Shaping a nanobody against a digenean cystatin

This site on a cystatin domain-containing protein from Digenea offers little charge to pair with. It consists largely of loops and strand ends, rich in glycine and small nonpolar side chains, so the chemical problem is how to recognize a surface with so few polar handles. All structures and binding effects here are computed estimates that have not been tested by experiment.

Target sequence: MSCFNHCYAHRCFRCKSYRLLFIMMKCGGVGQARAPSAEEKQKLETVLKKALPAHLGSSPTSLEVVQVSTQVVAGTNYFAKVKLPNEYIHTRIYEKLPCHGGELELHSIQRNKTHTDPLVYF

Starting nanobody: QVQLVESGGGLVQPGGSLRLSCAASGFTFRDYDMIWVRQAPGKGPEWIAYIGDGEIAWRDDSTKGRFTISRDNAKNTLYLQMTSLKPEDTALYYCARVAEYSVELDYRGPGTQVTVSS

The predicted pose of the binder on its target:
Amino acid sequence: MSCFNHCYAHRCFRCKSYRLLFIMMKCGGVGQARAPSAEEKQKLETVLKKALPAHLGSSPTSLEVVQVSTQVVAGTNYFAKVKLPNEYIHTRIYEKLPCHGGELELHSIQRNKTHTDPLVYF
Amino acid sequence: QVQLVESGGGLVQPGGSLRLSCAASGFTFRDYDMIWVRQAPGKGPEWIAYIGDGEIAWRDDSTKGRFTISRDNAKNTLYLQMTSLKPEDTALYYCARVAEYSVELDYRGPGTQVTVSS
Repeated sequence: MSCFNHCYAHRCFRCKSYRLLFIMMKCGGVGQARAPSAEEKQKLETVLKKALPAHLGSSPTSLEVVQVSTQVVAGTNYFAKVKLPNEYIHTRIYEKLPCHGGELELHSIQRNKTHTDPLVYF
Repeated sequence: QVQLVESGGGLVQPGGSLRLSCAASGFTFRDYDMIWVRQAPGKGPEWIAYIGDGEIAWRDDSTKGRFTISRDNAKNTLYLQMTSLKPEDTALYYCARVAEYSVELDYRGPGTQVTVSS
């Protein structure tokens, strides 16, 4: 087990870990993109109204979650397509387990999307 | 290498009970948080029960009180006791390991099928 595997990205299991990393990407699954439920829409939009201005540099005058896809982790990752006045964005929002507080956190965004750009894992 | 193997699934009538087991090998089982995940036909996967160091959580109230997650670290085995089973509980059930220092799931088993039907 050589540190070329270990020198690449500081992970000591790389020679077998490419397979492990591939498995990690698939273990939780990623659901098909769909319309959000009313509950999902409310909780995702609530966290976005609070957190998105820091990522955008301004407060959007409107926002709407129009699509979601989920990944199972210890909790849930939501990948959400968000309609803003002049663009679409994709967002990753993590929902903690209830025993860890259950709050939602905006972790990442991708700007300059269109309504037809597919939601993909990022 | 890391291996997780589930067992205990089957066909049961509504209201029935099943105990699922997940046999773990190839790692220090007691050091890892574990999770049960289910995937119904044509649907995305969903976590249902989590067990960590002194912590247990359920996805929602519909499984709380009906499902009990537990582990036996001496036997390297994770359990899911299911009671009052309903047709909507029909799914492939698998266990997964939570990666160290992360929320990601790094290994899962092939799963065991649970079918709740008259």

Numbering is sequential along each chain, not by an antibody scheme. Initially, the nanobody's framework residues Val37, Pro45 and Trp47 gather around target Val72. CDR3 covers target Val73 and Ala74, while CDR2 meets the target loop from Leu97 to His100. Each mutant is made from, and compared with, the best design so far.

The first mutant changes Val103 to His and Leu105 to Val in CDR3, and is predicted to bind worse. His103 keeps valine's contacts with target Val73 and Tyr94 and its backbone hydrogen bond to target Ala74. The shorter Val105 trades target Val72 for Cys27, and the pose shifts. Lost reach at 105 is a plausible cause, though either substitution could contribute.

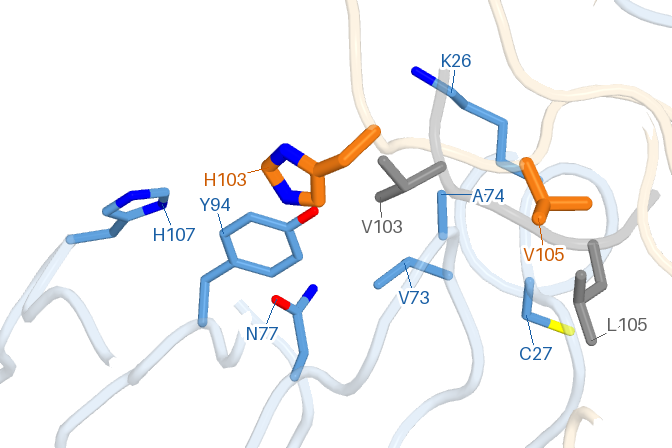
Val103 to His and Leu105 to Val, with old side chains gray, new ones orange, and target residues including Cys27, Val73 and Tyr94 blue. In every panel, a dashed line is a polar contact in that particular model; the text follows the consensus of the predictions, so the two can differ.

With Ile35 to Met and Ala57 to Ser, the modelled interface improves. In CDR1, isoleucine only grazes target Val73 and Ala74, whereas the longer, flexible methionine settles against both. In CDR2, serine keeps alanine's contact with target Cys99 and adds a hydrogen bond to its backbone, although binder Glu55 leaves that cysteine. Either gain may matter, and both substitutions are carried forward.

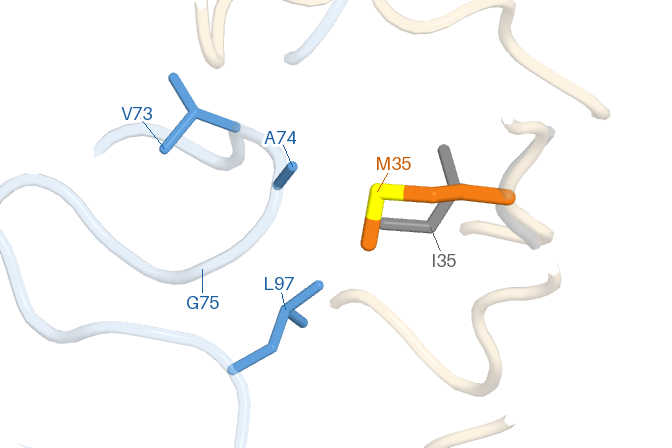
Ile35 to Met beside target Val73, Ala74, Gly75 and Leu97.

Returning Met35 to Ile while changing Val103 to Gly is computed to be strongly unfavorable. Position 35 draws back from target Val73 and Ala74. Glycine preserves the backbone hydrogen bond but has no side chain to lay against target Val73 and Tyr94. The pose shifts, probably because both changes thin the packing around one target loop.

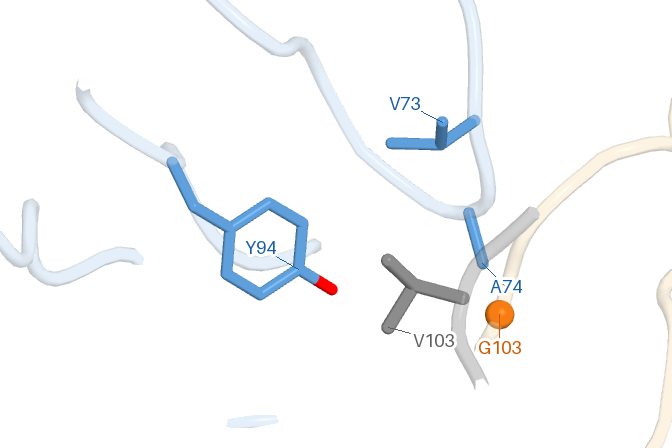
Val103 to Gly beside target Val73, Ala74 and Tyr94.

Met35 to Val with Leu105 to Val is predicted to diminish binding greatly. The original pair covers target Val72 through Ala74, and Leu105 also makes a backbone hydrogen bond with target Cys27. The mutant cannot be placed reliably, so it is only an inference that the valines are too short.

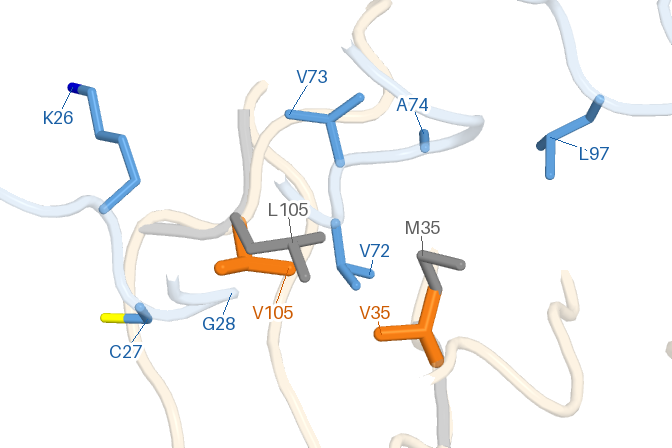
Met35 to Val and Leu105 to Val, overlaid on the earlier pose near target Cys27, Val72 and Val73.

Met34 to Leu with Val103 to Asn leaves predicted binding about the same, and neither is kept. Position 34 makes no consistent target contact either way. Asparagine reproduces valine's contacts with target Val73, Ala74 and Tyr94, suggesting that 103 need not be strictly hydrophobic.

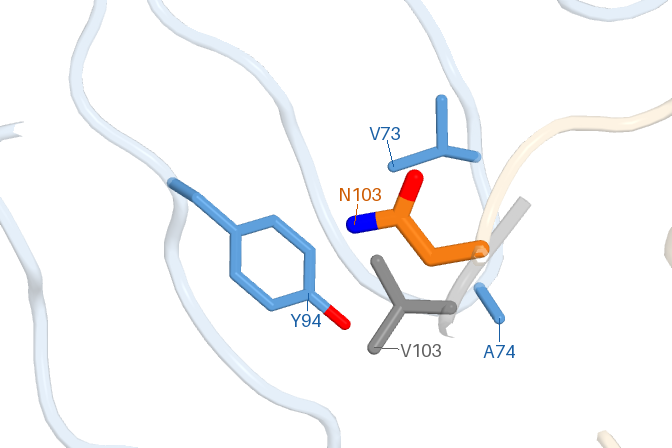
Val103 to Asn with target Val73, Ala74 and Tyr94.

The mutant carrying Ser57 to Pro and Val103 to Thr is far inferior by the score. No dependable pose emerges. Threonine is close to valine in shape, whereas proline removes the hydroxyl available to target Cys99 and constrains the CDR2 backbone. That makes proline the likelier cause, though the two are not separated.

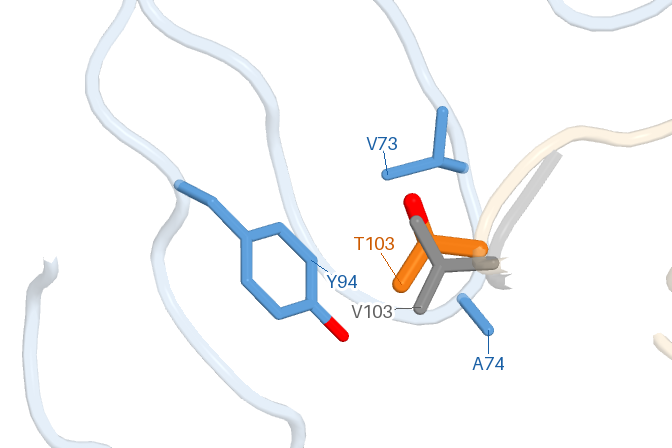
Val103 to Thr, overlaid on the earlier pose beside target Val73, Ala74 and Tyr94.

On changing Tyr50 to Phe and Ser57 to Val, the modelled interface deteriorates sharply. Beforehand, Tyr50 rests against target Leu97 and Cys99, and Ser57 bonds to that cysteine's backbone. The new contacts are uncertain, but each substitution removes a hydroxyl, which suggests that this target loop needs some polar partners.

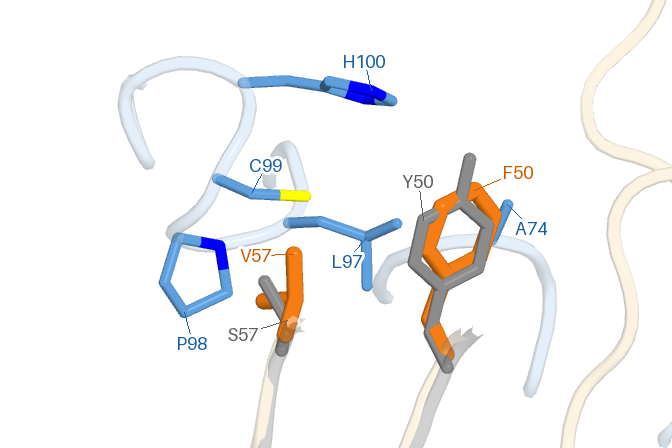
Tyr50 to Phe and Ser57 to Val, overlaid on the earlier pose near target Leu97, Cys99 and His100.

Glu100 to Lys with Tyr101 to Asp is predicted to boost binding, and both are retained. Neither CDR3 position touches the target consistently before or after, so the contacts do not explain the gain. An effect on loop conformation or charge distribution is possible.

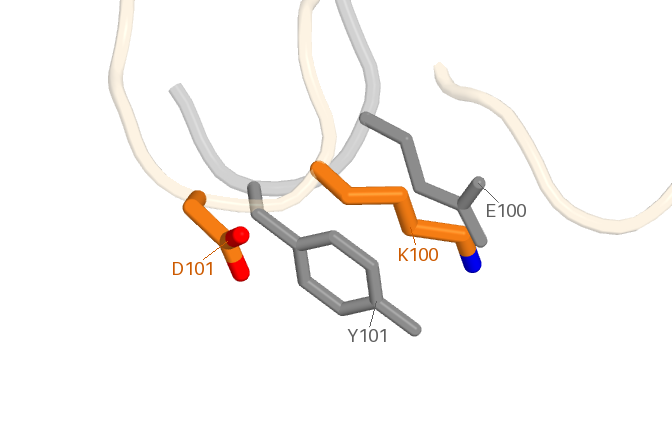
Glu100 to Lys and Tyr101 to Asp, with no target residue near enough to draw.

Changing Tyr50 to Val and Tyr107 to Leu gives a mutant predicted to bind much worse. Val50 still reaches target Leu97 but loses Cys99, and position 107 gives up target His6 for a glancing contact with Cys27. Binder Glu55 also loses its hydrogen bond to target His100. A new bond from binder Tyr94 to the backbone of target Gly28 apparently cannot compensate.

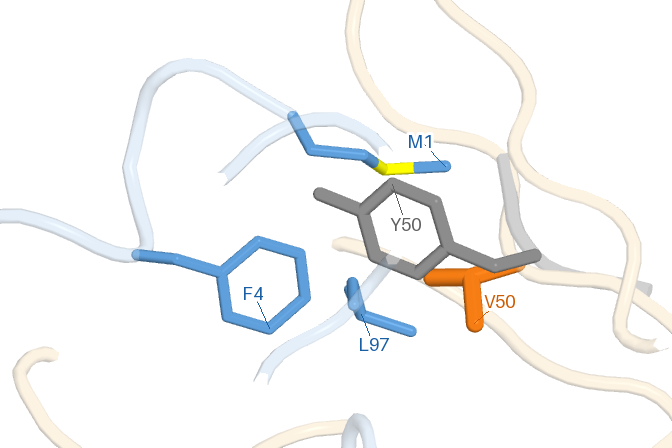
Tyr50 to Val, with the old binder overlaid on the new pose near target Met1, Phe4 and Leu97.

Ser57 to Gly with Leu105 to Glu is computed to be highly unfavorable. The nanobody finds no convincing placement. Judging from the old contacts, glycine would forfeit the side-chain bond to target Cys99, while glutamate would bring a charge against the nonpolar target Val72 and Val73, where shedding water is costly.

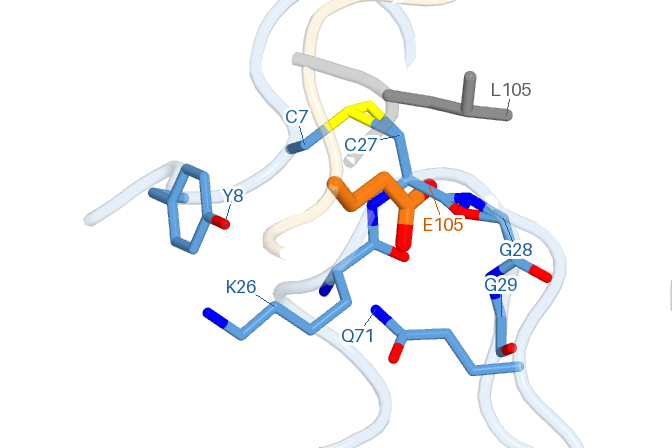
Leu105 to Glu, overlaid on the earlier pose near target Lys26, Cys27 and Gln71.

Tyr50 to Asp with Leu105 to Phe is far inferior by the score. Again there is no trustworthy pose. Aspartate replaces the ring lying on target Leu97 and Cys99 with a short charged group, and phenylalanine, though hydrophobic, may fit poorly where leucine meets target Val72 and Val73.

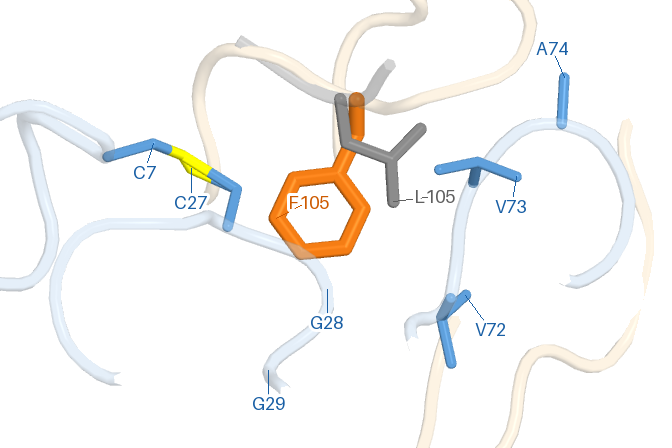
Leu105 to Phe, overlaid on the earlier pose near target Cys27, Val72 and Val73.

Met35 to Leu with Asp106 to Thr is computed to be roughly neutral and is not adopted. Leu35 only brushes target Val72 and Val73, and position 106 remains marginal near target Cys27. Binder Trp47 exchanges target Val72 for Gly75, and binder Leu105 gains contact with target Cys27. These adjustments may offset the lost methionine packing.

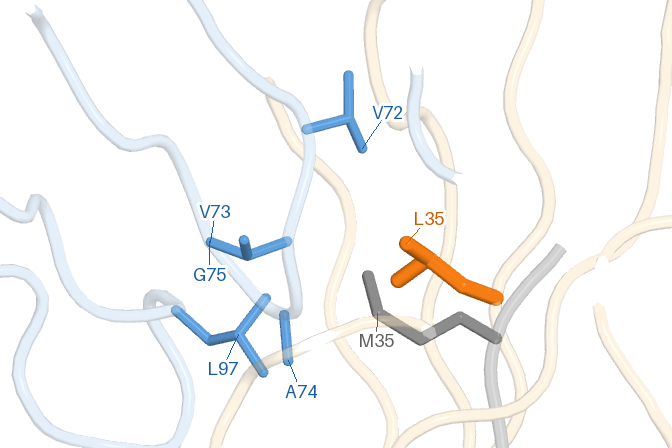
Met35 to Leu beside target Val72, Val73 and Ala74.

With Ser57 to Thr and Asp106 to Phe, predicted binding falls steeply. The pose is too uncertain to read. Threonine retains a hydroxyl that could serve target Cys99, so suspicion leans toward the bulky phenylalanine, placed where aspartate only skims target Cys7 and Cys27.

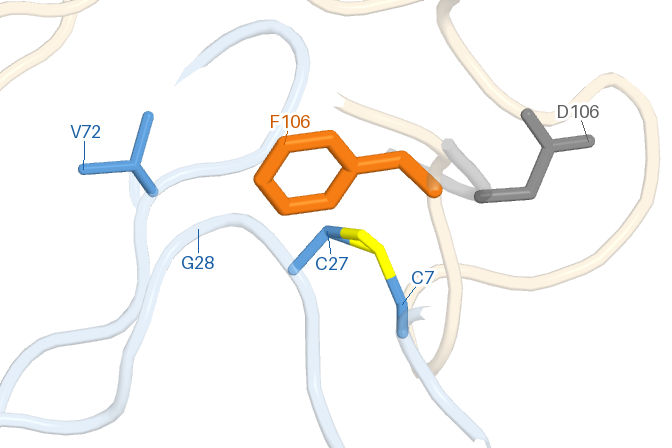
Asp106 to Phe, overlaid on the earlier pose near target Cys7, Cys27, Gly28 and Val72.

Met34 to Leu and Val103 to Asn recur, now alongside Lys100 and Asp101, and are about level by the score. Position 34 still has no stable target contact. This time Asn103 hydrogen-bonds to target Tyr94 and keeps its backbone bond, while binder Glu104 takes over the contact with target Val73. The exchange seems even, and neither substitution is kept.

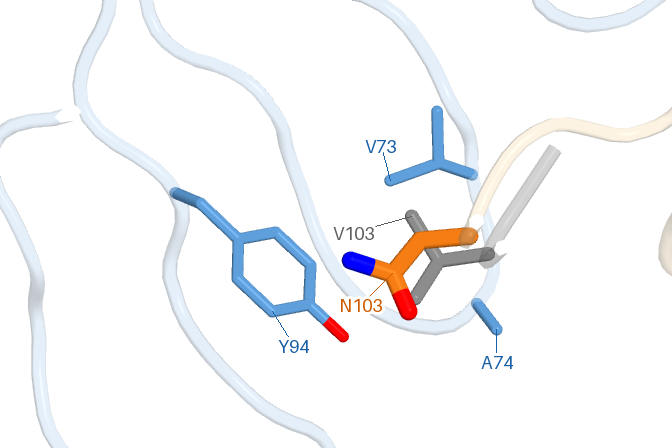
Val103 to Asn near target Val73, Ala74 and Tyr94.

Glu55 to Ile with Tyr107 to Ile makes little difference to predicted binding, so the best design so far stands. Position 55 swaps a hydrogen bond to target His100 for packing against Cys99, and 107 moves from target His6 to Tyr8. Both positions appear able to accept alternative contacts.

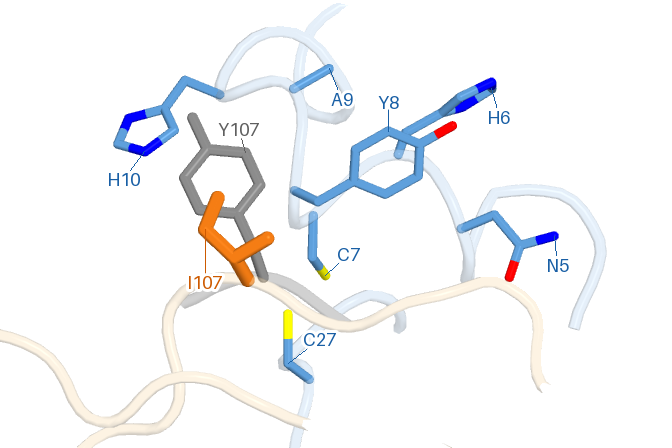
Tyr107 to Ile near target His6, Cys7 and Tyr8.

The mutant with Trp58 to Ile and Val103 to Pro is predicted to bind better and becomes the best design so far. Proline keeps all of valine's contacts, including the backbone bond, and adds packing against target Ala74. Its ring may also steady CDR3. Position 58 loses only a faint contact with target Pro98. Elsewhere, binder Tyr50 gains target Ala74 and His100, binder Ser57 gains target Leu97, and binder Trp47 leaves target Val72. Since CDR2 contacts change too, proline cannot take sole credit.

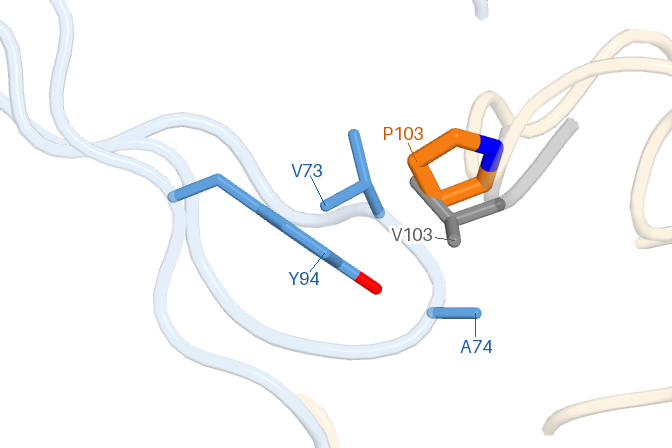
Val103 to Pro beside target Val73, Ala74 and Tyr94.

Glu55 to Ser with Ser57 to Thr leaves the modelled interface about as good, and is not carried forward. Ser55 still touches target Cys99 but loses the bond to His100. Thr57 keeps the bond to the target Cys99 backbone, exchanging target Leu97 for Pro98. This tolerance supports blaming Phe106 for the earlier loss, although the background now differs.

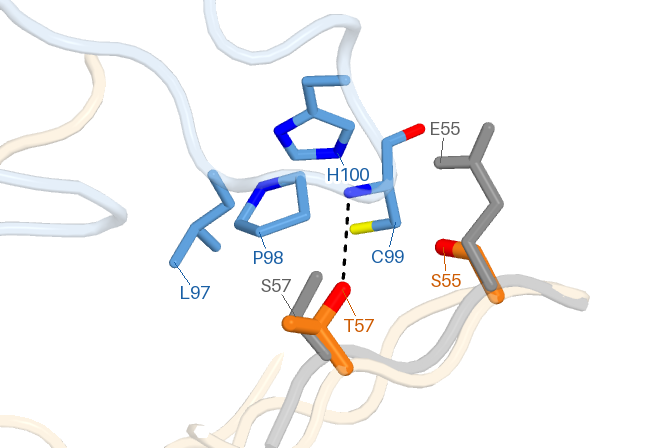
Glu55 to Ser and Ser57 to Thr beside target Leu97, Pro98, Cys99 and His100.

Tyr50 to Asn with Ile56 to Leu is computed to be unfavorable. Tyrosine spans target Ala74, Leu97, Cys99 and His100 and hydrogen-bonds to the histidine, whereas asparagine reaches only Leu97. Position 56 stays at the fringe of target Cys99, so losing the tyrosine is the likelier explanation.

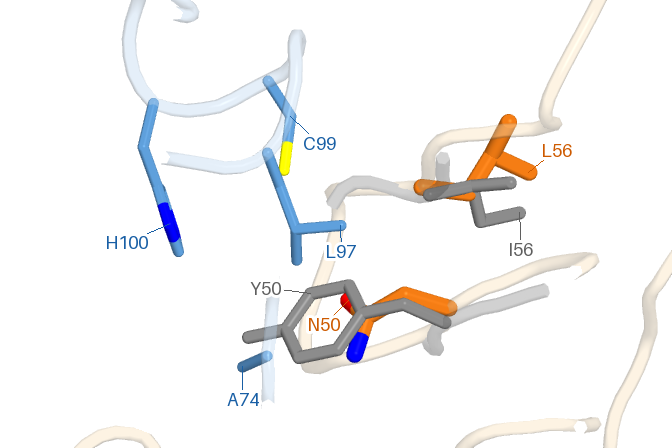
Tyr50 to Asn and Ile56 to Leu near target Ala74, Leu97, Cys99 and His100.

With Tyr50 to Ile and Glu104 to Tyr, the modelled interface deteriorates greatly. Ile50 retains only target Leu97. Tyr104 replaces a hydrogen bond to target Gln71 with one to Asn77 and leans on target Val73. The pose shifts, binder Glu55 loses target Cys99 and His100, and binder Ser57 loses target Leu97. The new CDR3 contacts seem unable to repay a loosened CDR2.

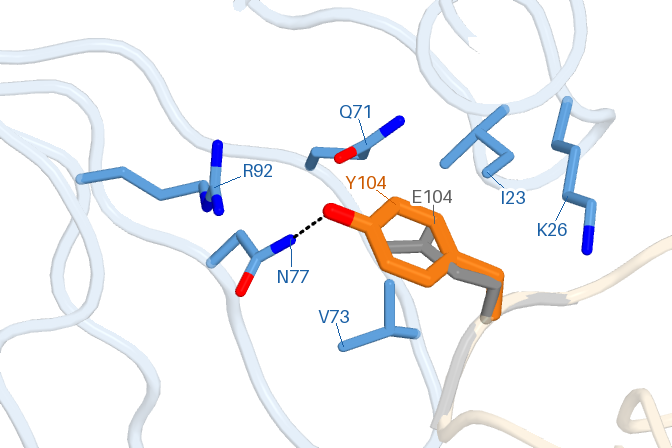
Glu104 to Tyr near target Gln71, Val73 and Asn77.

The best design overall combines Ile35 to Met, Ala57 to Ser, Trp58 to Ile, Glu100 to Lys, Tyr101 to Asp and Val103 to Pro. It is far superior to the start by the score, and its interface is predicted with moderate confidence.

Final sequence: QVQLVESGGGLVQPGGSLRLSCAASGFTFRDYDMMWVRQAPGKGPEWIAYIGDGEISIRDDSTKGRFTISRDNAKNTLYLQMTSLKPEDTALYYCARVAKDSPELDYRGPGTQVTVSS

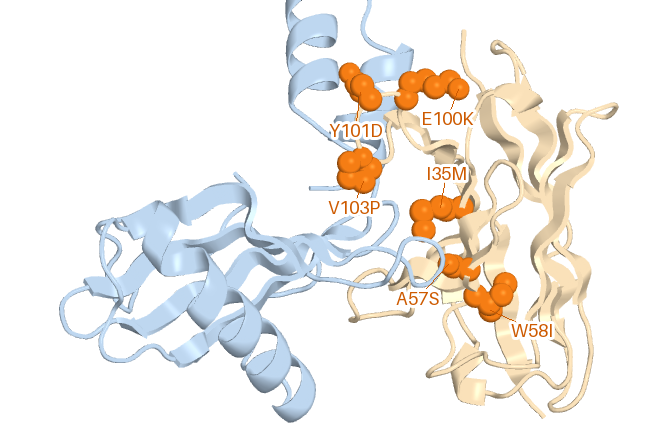
The final complex, with the target pale blue, the binder pale orange, and side chains that differ from the start as orange spheres.

The predictions favor a binder that holds two neighboring target segments at once. Around target Val72 through Ala74, they favor fitted nonpolar side chains: methionine at 35, proline at 103 and leucine at 105, supported by the unvaried Val37, Pro45 and Val98. Backbone hydrogen bonds tie binder 103 to target Ala74 and binder 105 to target Cys27. Leucine at 35 and asparagine at 103 are tolerated in the pairs tried. Along target Leu97 through His100, where binder Trp47 also lies, the preference is for tyrosine at 50, with its long ring and hydroxyl, and a small hydroxyl-bearing residue at 57 to meet the target backbone. Position 55 is more permissive, and the Lys100 and Asp101 pair is favored without steady contact.

Because substitutions came in pairs, the warnings are inferences. Every mutant that replaces Tyr50 or Leu105, or strips the hydroxyl from 57, is predicted to bind worse. The predictions also argue against valine at 35, glycine at 103 and a bulky aromatic at 106.